The target is flagellar assembly protein H from Cyanophyceae, or possibly one domain of it.

Target sequence: MKPHDQFAKNYLEQLLSPLGIVEISKEVSDETRQIDLFFSPNPEPNPDYLGLLGRIVLNTVLIEPYRNPPNRSEIRNCLAKLLAILAELQRQAKRENQSYNNEDNSPRLWILSPSVGITVLEGFGAKLDPDWPEGVYFLPLLYRTAIIAINQLPVTAER

Starting design, an 83-residue minibinder: MTKEEAYNLLGNMAIAVADGDKKEYKRLVRKFIKEDDSGMTEKEQLQYIKNYLEEDRAQMKGYMKLIGKPEEVVDENIEEFTS

The site includes a target helix bearing Phe7, Asn10 and Tyr11, along with Leu50 to Leu53, Arg67 and the stretch from Ile150 onward. The binder meets it mainly through helices 1 and 3. All structures and binding effects here are computed; no binder has been made or tested. Each design is built on and compared with the reference, the best design so far.

## Design 1: G62N, Y63F

The pair G62N and Y63F is predicted to be harmless, and the reference stays. Binder Asn62 settles against target Ile150. Phe63 keeps the tyrosine's contacts with target Phe7, Ala8, Tyr11 and Leu12 but loses Leu112, which suggests the hydroxyl is dispensable.

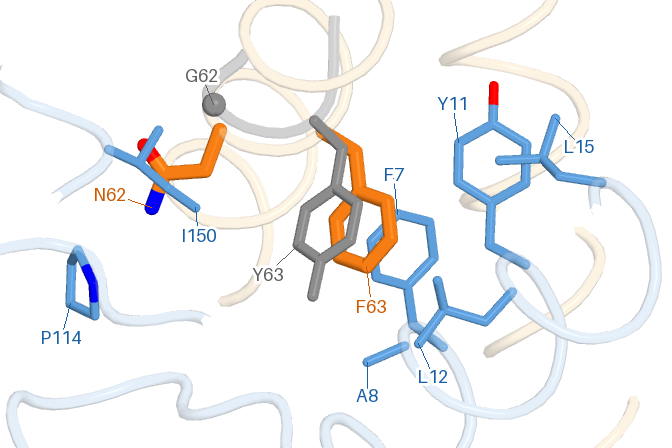
G62N and Y63F near target Phe7, Tyr11 and Ile150, with old side chains gray, new ones orange and target residues blue. These views use one predicted model apiece and draw its polar contacts as dashes; the description keeps to bonds found in a majority of the models.

## Design 2: G11R, A14V

G11R with A14V has no clear predicted effect, so neither is kept. Binder Arg11 reaches target Gln6 and Asn10, while Val14 meets target Phe7 as alanine did. Binder Asn8 and Asn12 lose their hydrogen bonds to Asn10, perhaps offsetting any gain.

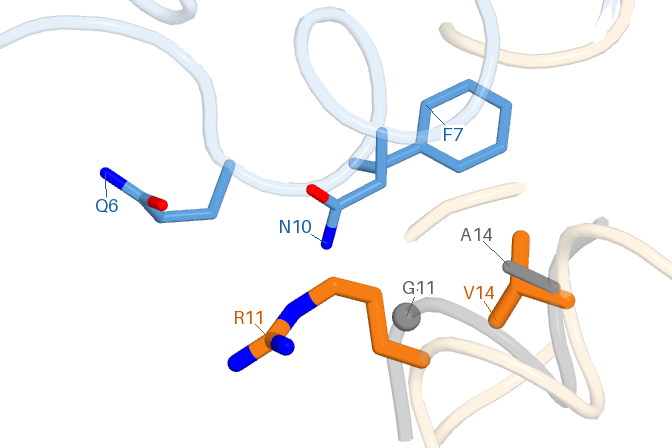
G11R and A14V with target Gln6, Phe7 and Asn10.

## Design 3: Q59E

Q59E is predicted to be helpful and becomes the reference. Binder Glu59, in helix 3, retains the glutamine's contact with target Phe7 and adds a salt bridge to target Arg67. Gaining a complementary charge with little change in shape probably explains the benefit, which comes even though binder Asn8 and Asn12 lose their bonds to target Asn10.

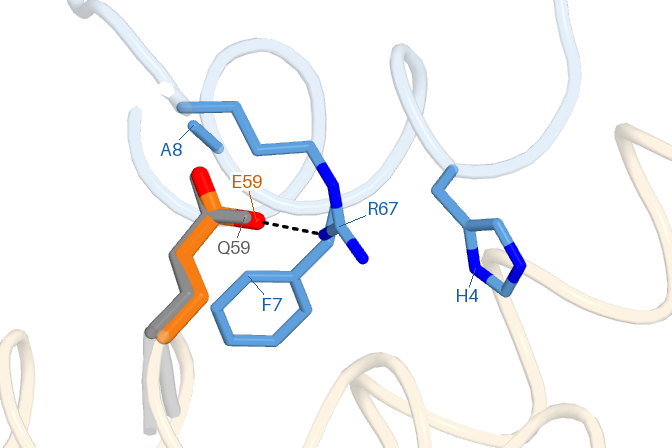
Q59E with target Phe7 and Arg67.

## Design 4: K65M, I67M

For K65M and I67M, the predicted effect is negative, and both are dropped. Binder Lys65 donates hydrogen bonds to the target backbone at Ile150, Asn151 and Leu153, which a methionine side chain cannot do. That loss may outweigh the added reach of binder Met67 to target Tyr11 and Leu15.

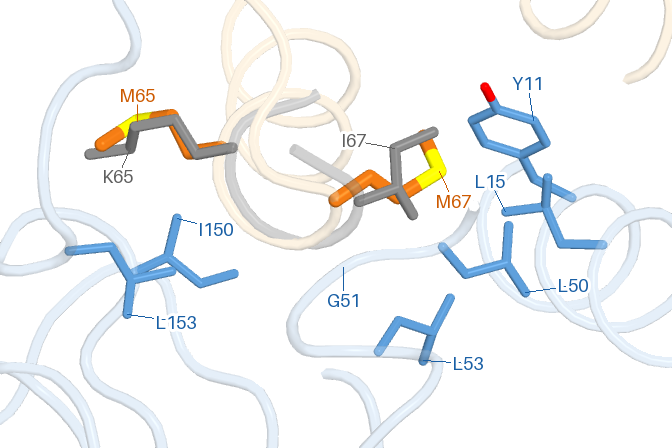
K65M and I67M with target Tyr11, Leu15, Ile150 and Leu153.

## Design 5: D56H, K65P

With D56H and K65P, the design is expected to be a far weaker binder and is discarded. No reliable complex emerges, so the cause is uncertain. Histidine removes the negative charge that binder Asp56 offers target Arg67, while proline removes the Lys65 amine and could distort helix 3.

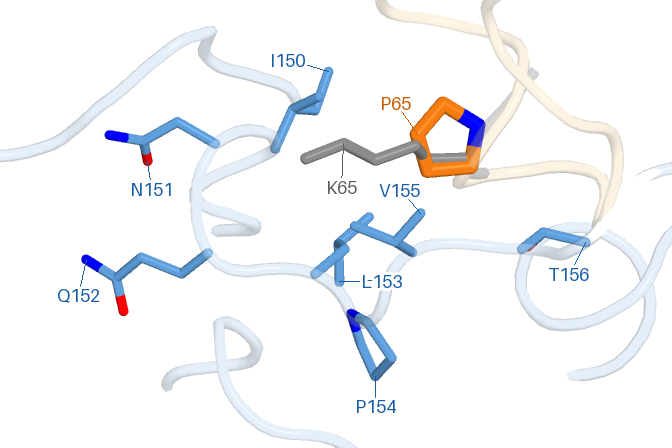
K65P with the target stretch from Ile150 to Thr156.

## Design 6: K69L

K69L is predicted to be harmless, leaving the reference unchanged. Lysine and leucine alike only graze target Thr156 from this binder loop, so the side chain appears to contribute little.

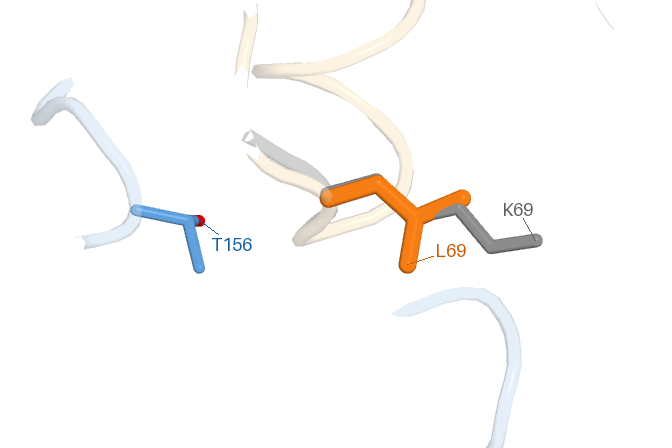
K69L beside target Thr156.

## Design 7: A18W, P70K

Together, A18W and P70K are predicted to be harmful and are not kept. Binder Lys70 gains a salt bridge to target Glu158. In helix 1, Trp18 touches target Tyr11 and Leu15 instead of Phe7 and Tyr11, and binder Ile15 and Tyr63 also lose Phe7. The bulky ring may disturb this cluster, though losing the loop proline could also matter.

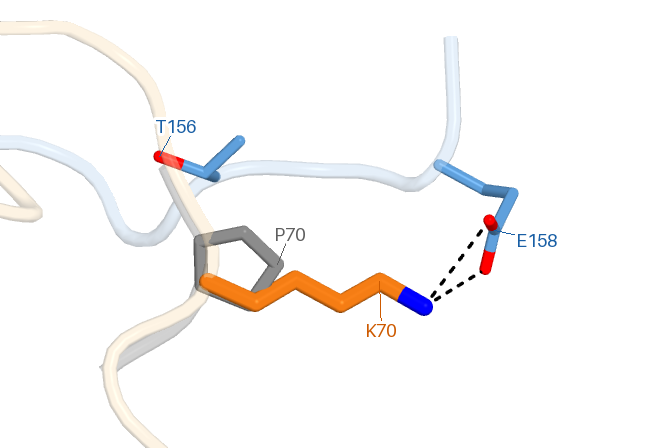
P70K with target Thr156 and Glu158.

## Design 8: A58P, K65R, I67L

The predicted effect of A58P, K65R and I67L is neutral, and the reference stands. Binder position 58 has no lasting target contact before or after. Arg65 still bonds to the target backbone at Asn151 and Leu153, suggesting that another positively charged donor can replace lysine. Binder Leu67 keeps target Leu50 and Leu53 and adds Tyr11 and Leu15.

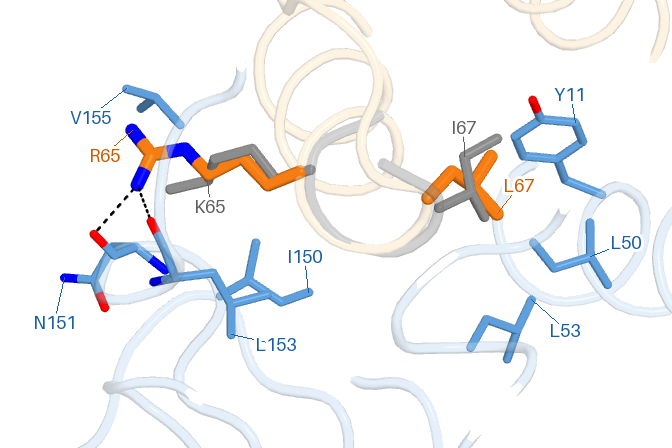
K65R and I67L with target Tyr11, Leu50, Leu53, Asn151 and Leu153.

## Design 9: M13I, D56I, K69L

Combining M13I, D56I and K69L has a positive predicted effect, and all three enter the reference. Binder Ile56 trades the aspartate's hydrogen bond to target His4 and salt bridge to Arg67 for packing against Phe7 and Arg67. Binder Asn8 and Asn12 regain their bonds to target Asn10. Position 13 makes no stable target contact and K69L alone was neutral, so D56I is the likeliest contributor, although it is not isolated.

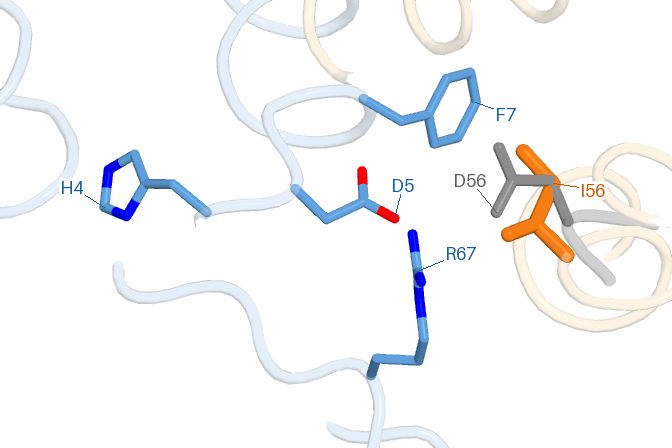
D56I with target His4, Phe7 and Arg67.

## Design 10: Y7F, I56F, E76D

Y7F, I56F and E76D give what is expected to be a weaker binder, so the reference holds. Binder position 7 largely loses target Pro3, and binder Asp76 sits near the like charge of target Glu158. Binder Phe56 has the same partners as isoleucine, target Phe7 and Arg67, so its extra bulk finds nothing new. Any of the three could be responsible.

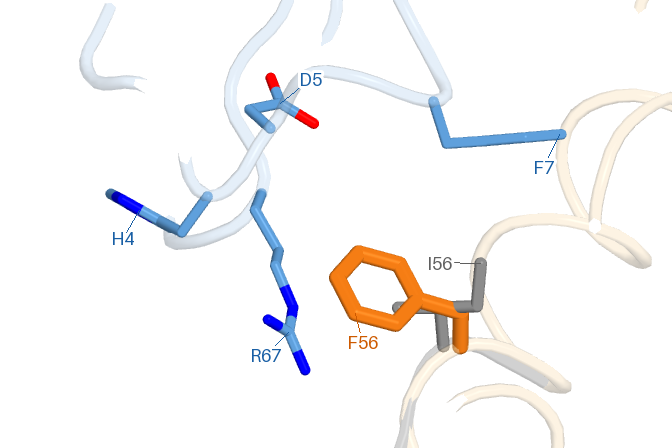
I56F with target Phe7 and Arg67.

## Design 11: A18V, Y52Q

A18V plus Y52Q is predicted to be helpful, making this the reference. Binder Ala18 only brushes target Tyr11, whereas Val18 rests against both Phe7 and Tyr11. Binder Gln52 gives up the tyrosine's faint contacts with target Phe7 and Arg67. A compact hydrophobic group filling space beside the aromatic rings is a plausible explanation, though Y52Q may contribute.

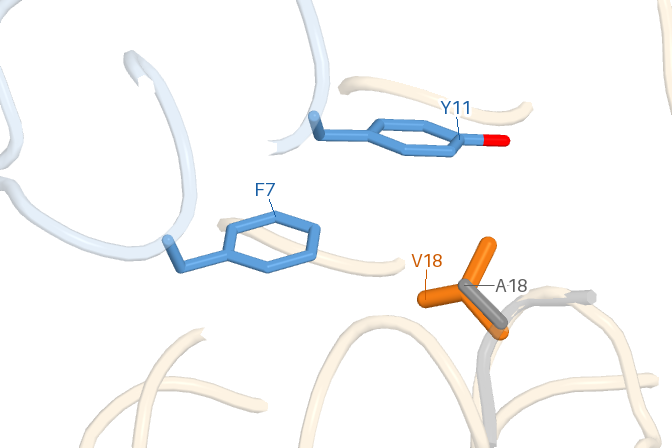
A18V with target Phe7 and Tyr11.

## Design 12: Y63R, K65G, E72A

The predicted effect of Y63R, K65G and E72A is strongly negative, and none is kept. The complex cannot be modelled with confidence. Binder Arg63 would put a charge among hydrophobic target side chains, and Gly65 has no side chain to bond to the target backbone. Either could overwhelm any relief from removing binder Glu72 beside target Glu158.

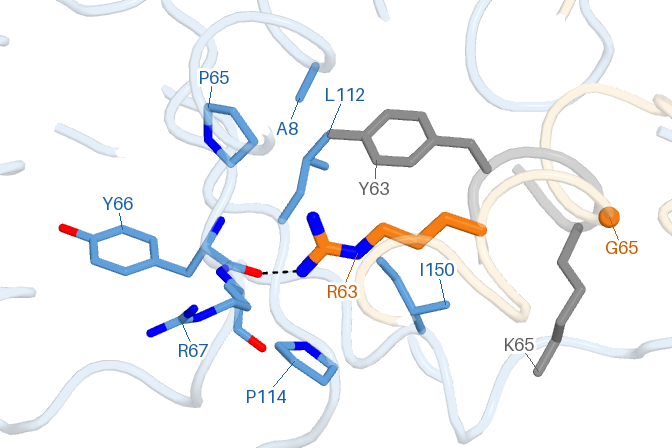
Y63R and K65G with target Ala8, Leu112 and Ile150.

## Design 13: N8S, L69E

N8S and L69E are jointly predicted to be harmful and are left behind. The shorter binder Ser8 loses the hydrogen bond to target Asn10, while Glu69, like leucine, hardly meets target Thr156. The lost bond may matter, but design 3 improves without it, so the contacts are an incomplete explanation.

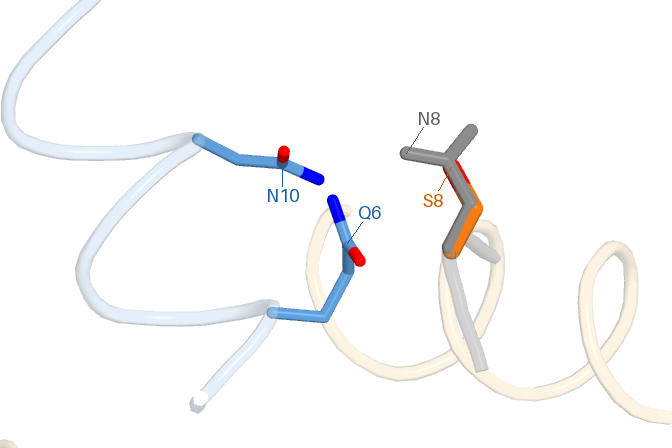
N8S with target Gln6 and Asn10.

## Design 14: L66A, E72A, E76Q

A much weaker binder is expected from L66A, E72A and E76Q, and the reference remains. Binder Ala66 keeps the backbone hydrogen bonds to target Leu52 and Leu53 but loses the leucine's packing against them. The helix 4 mutations remove negative charges near target Glu158, which should be favorable, so the missing leucine is the likelier cause.

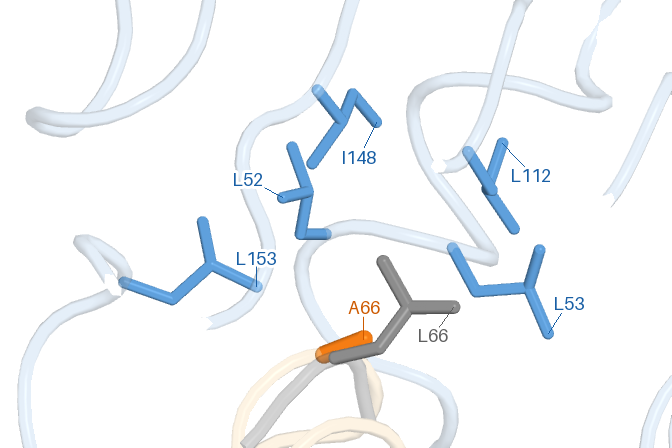
L66A with target Leu52, Leu53 and Leu153.

## Design 15: N12D, V18L

For N12D with V18L, the predicted effect is negative, and neither goes forward. Binder Asp12 loses the asparagine's hydrogen bond to target Asn10, and binder Asn8 loses its own. Leu18 contacts target Phe7 and Tyr11 as valine does, but its larger size may fit less well. The two effects cannot be separated.

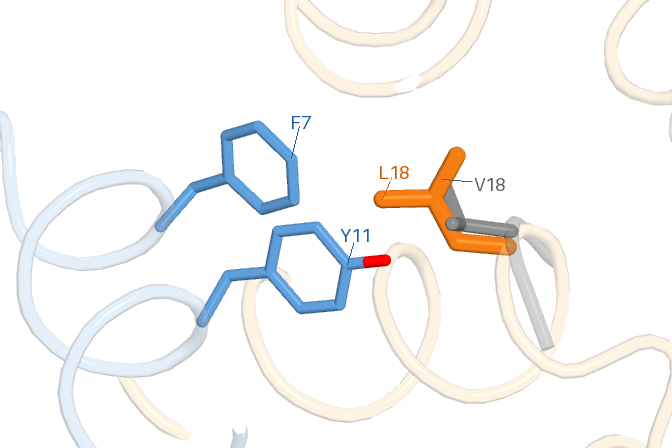
V18L with target Phe7 and Tyr11.

## Design 16: G11Q, I56Y, Y63W

G11Q, I56Y and Y63W are predicted to be very harmful together and are discarded. Binder Gln11 gains a hydrogen bond to the backbone of target Phe7, Tyr56 touches Phe7 and Arg67, and Trp63 keeps the tyrosine's partners. However, binder Val18 loses Phe7 and Asn12 loses its bond to target Asn10. Three larger side chains around Phe7 may crowd the site.

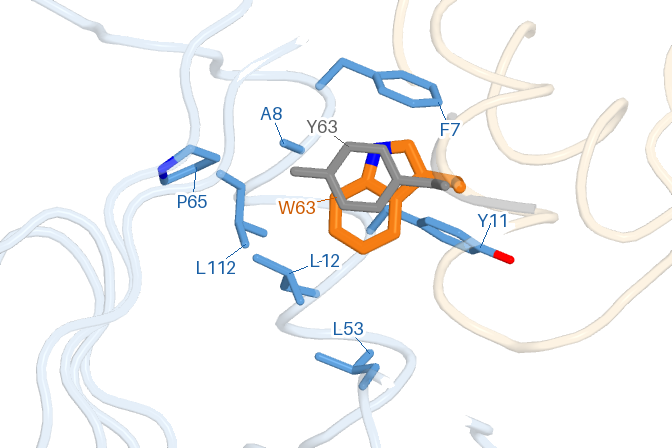
Y63W with target Phe7, Tyr11, Leu12 and Leu112.

## Design 17: Y63L

Y63L alone is expected to give a weaker binder and is not adopted. Binder Leu63 still touches target Phe7, Ala8 and Tyr11 but no longer reaches Leu12 or Leu112. Phenylalanine keeps Leu12 and is tolerated in design 1, so the reach and flat face of the ring seem to matter.

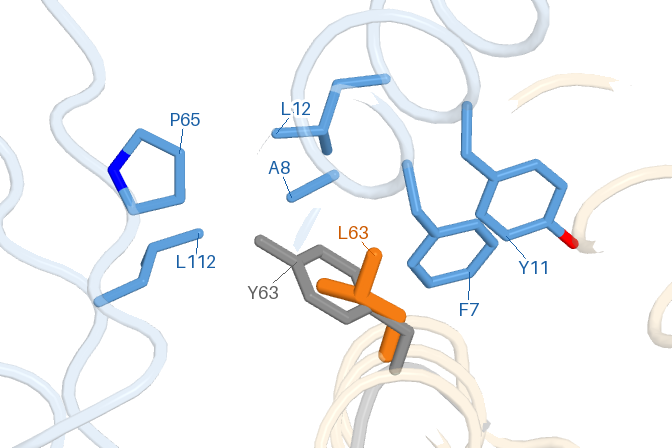
Y63L with target Phe7, Ala8, Tyr11, Leu12 and Leu112.

## Design 18: E71I

E71I is predicted to be harmless, and the reference is unchanged. Binder Ile71, in helix 4, lies against target Val155, which glutamate only skims. This contact is probably too peripheral to add much.

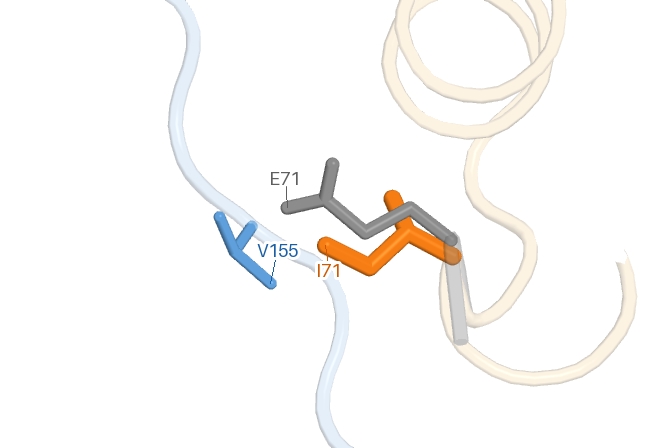
E71I beside target Val155.

## What the target wants

The best overall is design 11, carrying M13I, A18V, Y52Q, D56I, Q59E and K69L. It is expected to be a far stronger binder than the start, and its modelled interface is confident.

Final sequence: MTKEEAYNLLGNIAIAVVDGDKKEYKRLVRKFIKEDDSGMTEKEQLQYIKNQLEEIRAEMKGYMKLIGLPEEVVDENIEEFTS

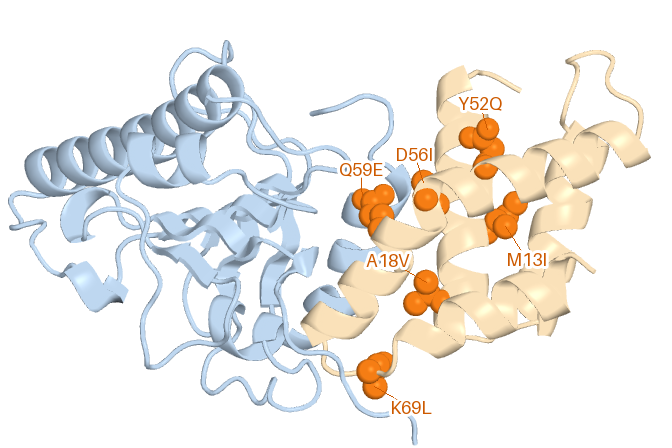
The final complex, with the target pale blue, the binder pale orange and side chains changed from the start as orange spheres.

The predictions favor close hydrophobic packing around target Phe7 and Tyr11, with valine at binder position 18, isoleucine at 56 and tyrosine or phenylalanine at 63. They also favor binder Glu59 opposite target Arg67, lysine or arginine at 65 to bond with the target backbone around Asn151, and Leu66 against target Leu52 and Leu53. Binder Asn8 and Asn12, facing target Asn10, seem worth keeping. Apart from Glu59 and the loss from Leu63, these preferences are inferred from combined mutations.

The predictions disfavor bulkier residues at binder positions 18 and 56, leucine, arginine or tryptophan at 63, loss of the donor at 65 and truncation of 66. No design that improves charge pairing near target Glu158 comes out ahead, although each carries other mutations that could mask a benefit.